Client: Which surface does this minibinder cover on the quinol monooxygenase YgiN from Desulfocapsaceae?

Target: MTENNASEHTTAITVLWEYIVRDGYLDQFLQAYASDGTWAELFRKHPGYLKTELIRDSSNPNRFITIDHWVSLPAYSTMKHLSRNEYKSMDEHCEKFTVDENYIGVFAQLTDRQQP

Starting binder: DELELNKSSRGRRAAAFEDEEELDEEDIIELIQSVMEQIEILIERREQREKEKKEAGKKEDEEEEEEEIEEEDEQDEKMMKKLLKLLRKLLKQL

Computed backbone of the complex, before any changes:
Amino acid sequence: MTENNASEHTTAITVLWEYIVRDGYLDQFLQAYASDGTWAELFRKHPGYLKTELIRDSSNPNRFITIDHWVSLPAYSTMKHLSRNEYKSMDEHCEKFTVDENYIGVFAQLTDRQQP
Amino acid sequence: DELELNKSSRGRRAAAFEDEEELDEEDIIELIQSVMEQIEILIERREQREKEKKEAGKKEDEEEEEEEIEEEDEQDEKMMKKLLKLLRKLLKQL
Repeated sequence: MTENNASEHTTAITVLWEYIVRDGYLDQFLQAYASDGTWAELFRKHPGYLKTELIRDSSNPNRFITIDHWVSLPAYSTMKHLSRNEYKSMDEHCEKFTVDENYIGVFAQLTDRQQP
Repeated sequence: DELELNKSSRGRRAAAFEDEEELDEEDIIELIQSVMEQIEILIERREQREKEKKEAGKKEDEEEEEEEIEEEDEQDEKMMKKLLKLLRKLLKQL
């Protein structure tokens, strides 16, 4: 049985992407990828979306990570299915803002452990 | 030239999801459960906005607040229709 991995199906998850922003495109990148940006506007239409955080590498000012929060993995999958054309179009539009994009992965919340 | 745009999709947000899905029955059931949960969320959001409308609609910036609530209700109604349509499709594939 898949009981150990069921937490991604029944708990909040985060989707992480890494970006290296192209010189001269920071403003456009921020407009799309910030917590109130165009990507977040798309995701907000879906009831399983929680929020997006955009963080910047303190050692490399062109390196950013987005952290997209969803109530569950299936909710995230449903968004991609229902909005696949919009998602793809926006991804193509944003392609020129970055020189590198790396999918880091999907992570489940691990807050059940007792902490001091 | 018209080779699937493999570069523009693979290294980007779209590359995390391909349109070519072959869903087995177990995947379809998981999607159905997720769609039902999302419908429940929309219902709860509508109920919450109705409570907020009663509390705020007495006075204040009645016009602006009501427009915001109406826009959110309209967006959620459109999403509900999409979710119900998807649910119907998934049930037929079962």

Consultant: The binder's first helix reaches an aromatic pocket around target Trp17 and Tyr87, with acidic residues nearby. Its second and third helices cover target Lys45 to Pro47 and Pro74 to Leu82. Every structure and binding effect here is computed, not measured. Each variant is compared with the reference, the best design so far.

Client: Take p.Gln75Asp/p.Met79Glu. Both original residues touch target Lys45, and Met79 also meets His46. Does the variant bind about as well?

Consultant: No, it is predicted to bind far worse, with no reliable placement. Two carboxylates may be costly to bury, even beside a lysine.

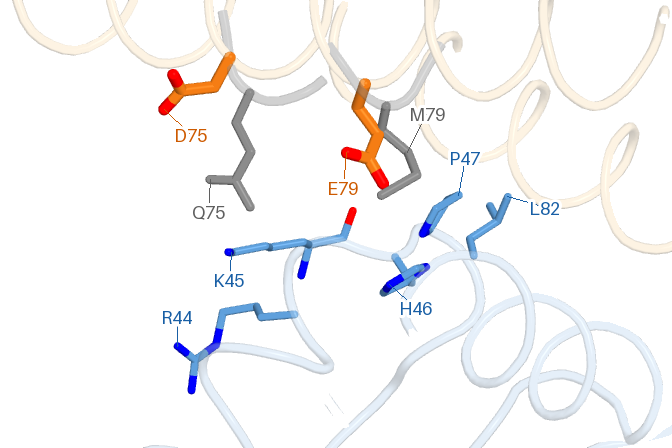
p.Gln75Asp/p.Met79Glu near target Lys45 and His46, with old side chains gray, new ones orange and target residues blue. Dashes in these pictures mark polar contacts in a single prediction; the text goes by what most predictions agree on, which may be fewer bonds.

Client: Ser8 has no lasting target contact. Does p.Ser8Ala tighten or loosen binding?

Consultant: Neither, the model suggests. Alanine stays clear of the target too.

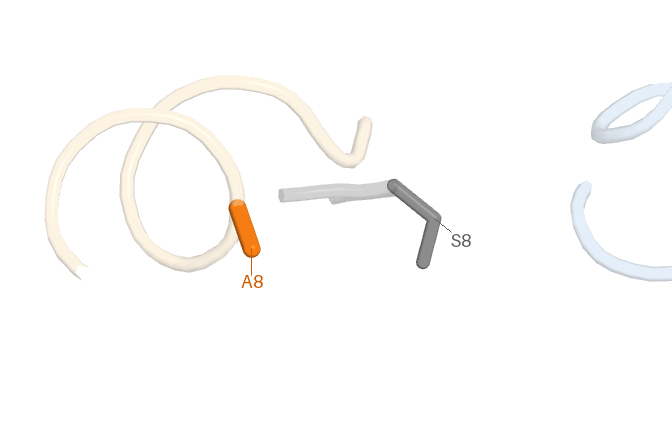
p.Ser8Ala, with no target residue nearby.

Client: Arg13 sits among target Trp17, Tyr33, Trp39 and Tyr87 and pairs with Asp68. True or false: p.Arg13His boosts affinity.

Consultant: False; predicted affinity stays level. The binder shifts, His13 meets target Tyr103, and binder Arg10 takes over target Tyr33, Trp39 and Asp68, which probably compensates.

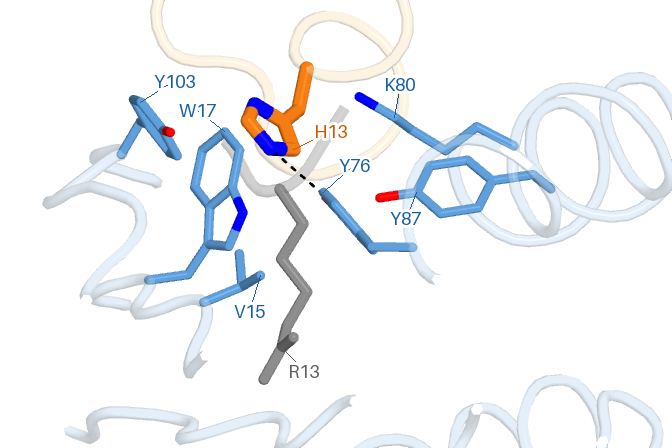
p.Arg13His near target Trp17, Tyr87 and Tyr103.

Client: p.Arg13Asp/p.Leu83Phe changes that arginine and a leucine resting on target Leu82. I claim binding is about equal.

Consultant: It is predicted to be far worse, and no dependable pose emerges. Aspartate could repel target Asp68 and Asp91, or phenylalanine could crowd its site.

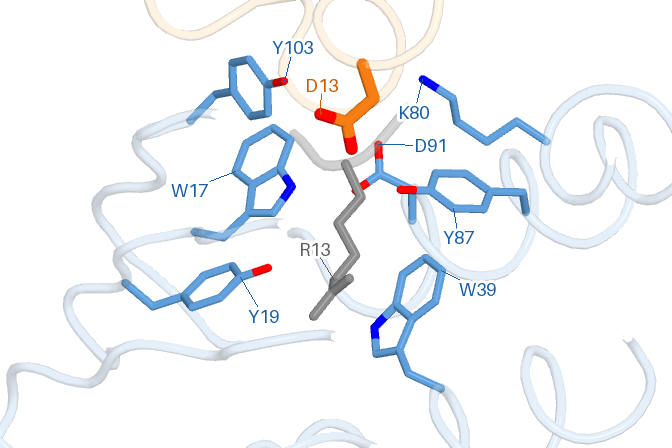
p.Arg13Asp near target Trp17, Tyr87 and Asp91.

Client: Leu31 grazes target Thr78, and Lys82 grazes target Leu82. Is p.Leu31Ile/p.Lys82Met tighter or looser?

Consultant: Much looser, by prediction, with the placement uncertain. Such faint contacts don't explain it.

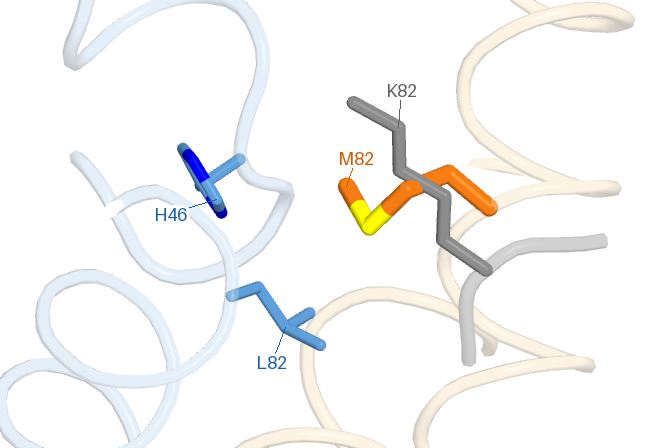
p.Lys82Met near target His46 and Leu82.

Client: Arg12 forms a salt bridge with target Glu95, and Asp19 with target Arg84. Would p.Arg12Gln/p.Asp19Arg raise affinity?

Consultant: No, computed affinity holds level. Neither replacement keeps a steady contact, so those bridges appear dispensable, perhaps because water competes for the charges.

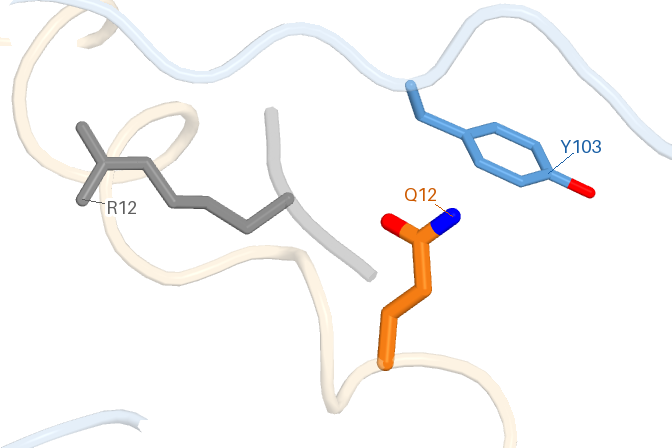
p.Arg12Gln near target Tyr103.

Client: Val35 brushes target Thr78, while Met79 lies against Lys45 and His46. Does p.Val35Asp/p.Met79Glu match the reference?

Consultant: It falls far short in predicted binding, without a trustworthy pose. Both variants containing Glu79 suffer, hinting that this position prefers a nonpolar side chain, though each carries another acid.

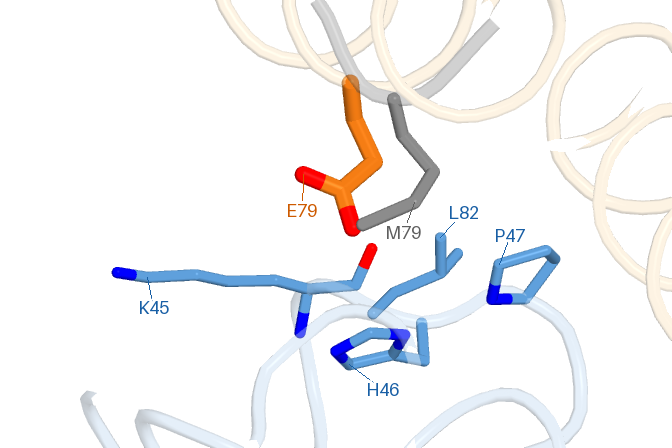
p.Met79Glu near target Lys45, His46 and Pro47.

Client: Glu30 only just reaches target His9 and Pro74. Does p.Glu30Ile tighten or loosen things?

Consultant: It tightens predicted binding and becomes the reference. Ile30 packs against both rings, which likely suit a hydrocarbon better than a carboxylate. Binder Leu83 also gains target Pro47.

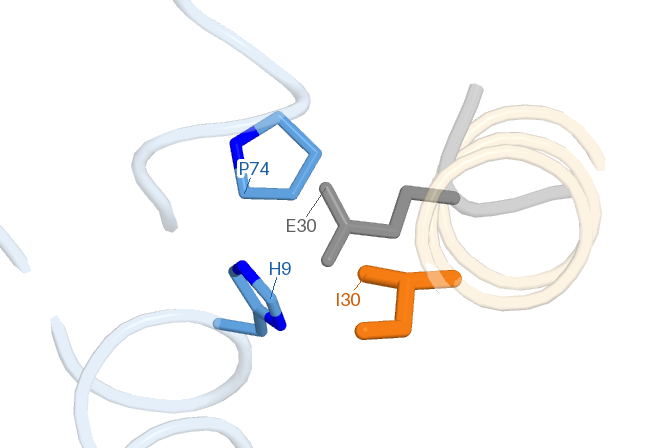
p.Glu30Ile beside target His9 and Pro74.

Client: Arg45 skims the target from Arg44 to Pro47. True or false: p.Arg45Gln improves affinity.

Consultant: False; modelled affinity drops sharply. Gln45 finds no steady partner, and binder Gln75 loses target Lys45. Arginine's reach or charge may matter more than its light contact suggests.

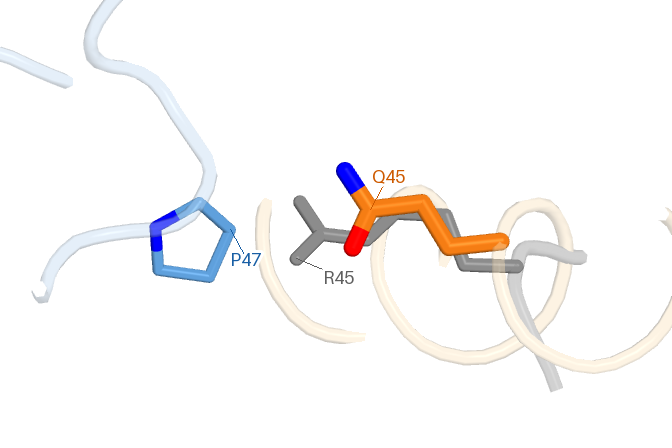
p.Arg45Gln near target Pro47.

Client: p.Gln38Arg/p.Arg45Lys alters that arginine and a glutamine lying on target Pro47, Ala75 and Thr78. About equal binding?

Consultant: Far worse, as computed, with no convincing placement. Arg38 may be too long for its niche, or lysine may be a poor substitute for Arg45.

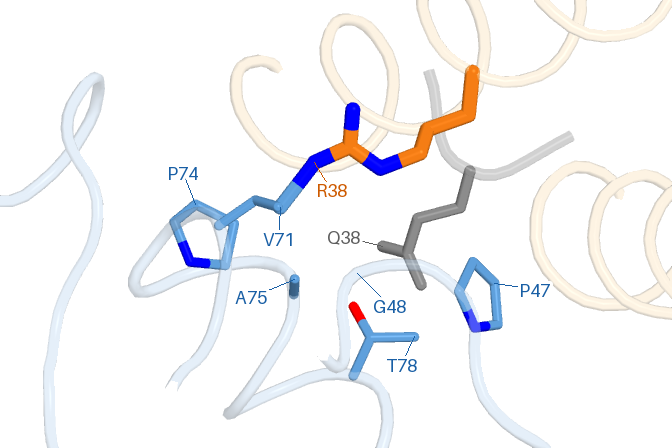
p.Gln38Arg near target Pro47, Ala75 and Thr78.

Client: With p.Ser8Gln/p.Ile41Leu, the serine is out of contact and the isoleucine touches target Pro47. Tighter or looser?

Consultant: Tighter, by the look of the prediction, so both swaps join the reference. Gln8 stays free, while Leu41 keeps target Pro47, perhaps with a better fit. Binder Arg45 now hydrogen-bonds to the backbone of target Lys45, and the pocket contacts rearrange. Neither swap can claim sole credit.

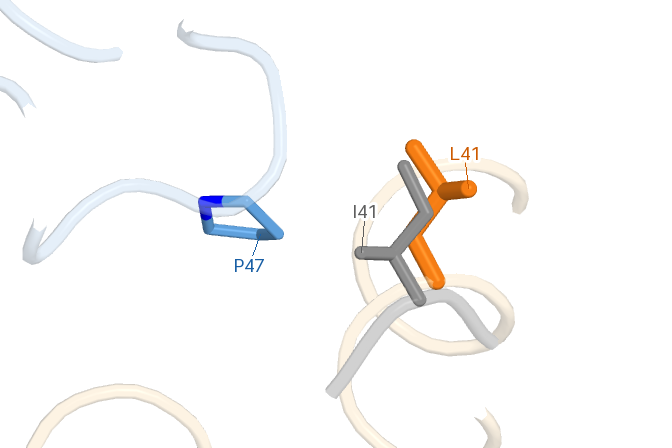
p.Ile41Leu beside target Pro47.

Client: Neither Glu4 nor Gln8 holds the target. Would p.Glu4Leu/p.Gln8Ala boost affinity?

Consultant: No, it is expected to stay level. Both positions remain unengaged, although the binder shifts and its Ile30 leaves target Pro74.

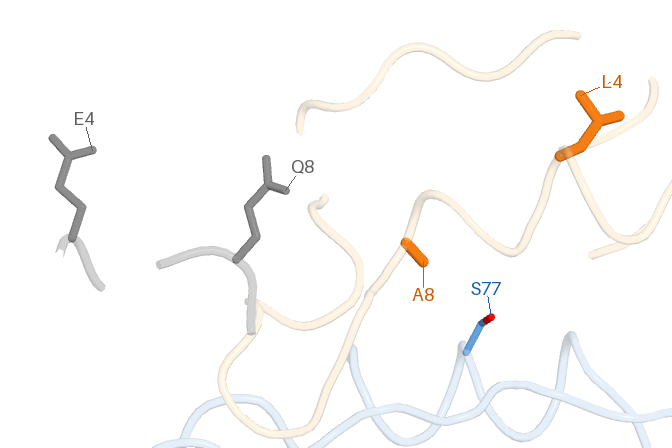
p.Glu4Leu/p.Gln8Ala, with target Ser77 shown.

Client: Leu83 nestles against target Pro47 and Leu82. My claim is that p.Leu83Trp binds about equally.

Consultant: False; predicted binding is far worse, and the pose becomes unreliable. The indole probably overfills a leucine-sized space, which would also fit the earlier variant containing Phe83.

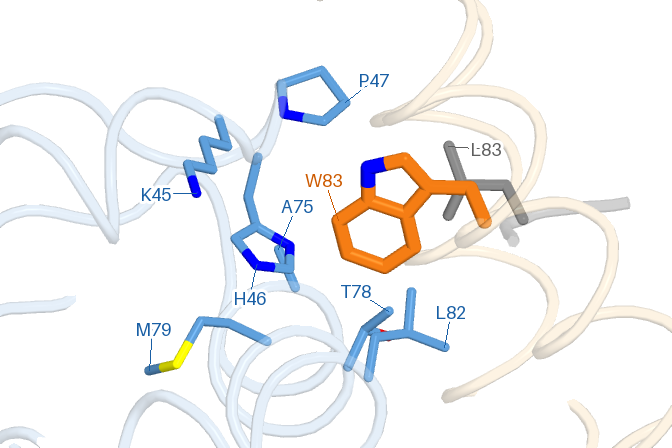
p.Leu83Trp near target Pro47, Thr78 and Leu82.

Client: Arg45 bonds to the backbone of target Arg44 and Lys45, and Gln75 brushes that lysine. Which way does p.Arg45Met/p.Gln75Asp move binding?

Consultant: The model has it much looser and cannot place it confidently. Methionine cannot donate those hydrogen bonds, though Asp75 may contribute too. Every variant replacing Arg45 fares badly.

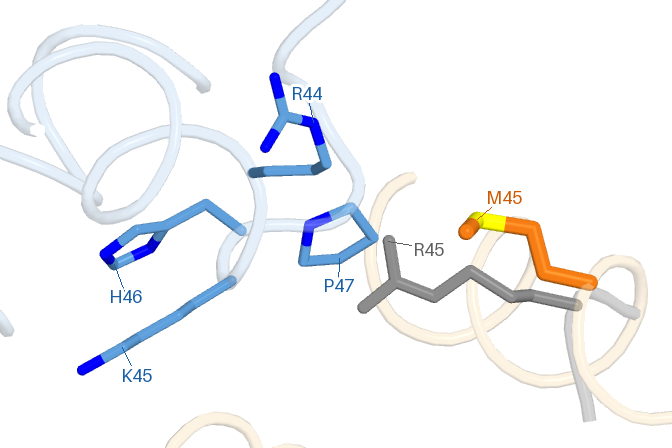
p.Arg45Met near target Arg44, Lys45 and Pro47.

Client: Lys7 has no steady partner, and Leu86 touches target His81 and Leu82. True or false: p.Lys7Ala/p.Leu86Tyr boosts affinity.

Consultant: True, predicted affinity rises, and this becomes the reference. Ala7 stays clear, while Tyr86 keeps both contacts and adds target Thr78. The broader ring plausibly covers more of that helix, though the swaps are not tested separately.

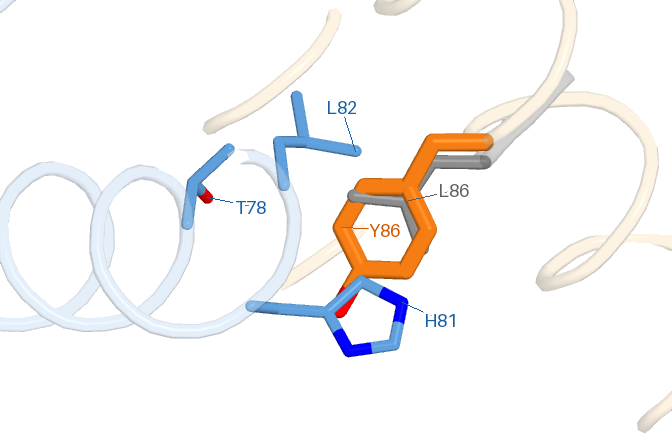
p.Leu86Tyr beside target Thr78, His81 and Leu82.

Client: Ser9 touches target Glu101, and Ala16 touches target Lys80. Does p.Ser9Pro/p.Ala16Gln bind about like the reference?

Consultant: Yes, about equally in the prediction. Both contacts disappear, suggesting they contribute little.

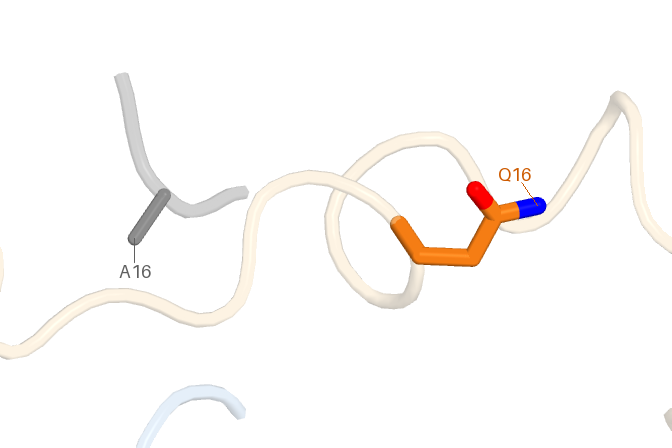
p.Ala16Gln, with no target residue nearby.

Client: Gln8 and Ala15 lack lasting contacts. Is p.Gln8Ala/p.Ala15Gly tighter or looser?

Consultant: Seemingly neither, as modelled. Neither replacement engages the target, and glycine's flexibility appears tolerated here.

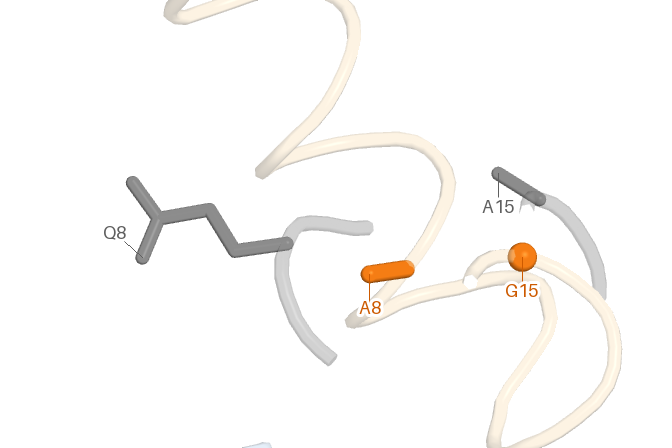
p.Gln8Ala/p.Ala15Gly, with no target residue nearby.

Client: Which design comes out best overall?

Consultant: The one carrying p.Lys7Ala/p.Ser8Gln/p.Glu30Ile/p.Ile41Leu/p.Leu86Tyr. It is predicted to bind far better than the start, with a confidently modelled interface.

Its sequence is: DELELNAQSRGRRAAAFEDEEELDEEDIIILIQSVMEQIELLIERREQREKEKKEAGKKEDEEEEEEEIEEEDEQDEKMMKKLLKYLRKLLKQL

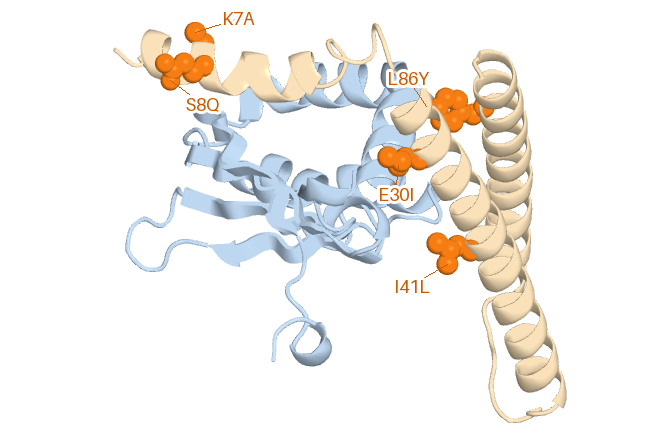
The final complex, with the target pale blue, the binder pale orange and the changed side chains as orange spheres.

Client: What does this target want from a binder?

Consultant: The predictions favor well-fitted, mostly nonpolar packing from the binder's second and third helices. That means Ile30 on target His9 and Pro74, Leu41, Leu42 and Leu83 around target Pro47, Met79 against target Lys45 and His46, and Tyr86 along target Thr78, His81 and Leu82. They also favor keeping Arg45 for its backbone hydrogen bonds and, less certainly, Gln38 beside target Thr78.

The first helix looks more forgiving. Arg13 occupies the aromatic pocket, but a neighboring arginine can apparently stand in, and the starting salt bridges from binder positions 12 and 19 seem optional.

The predictions argue against replacing Arg45 or putting a bulky ring at binder position 83. Acids at binder positions 13, 35, 75 and 79 are also suspect, though that evidence comes only from paired swaps.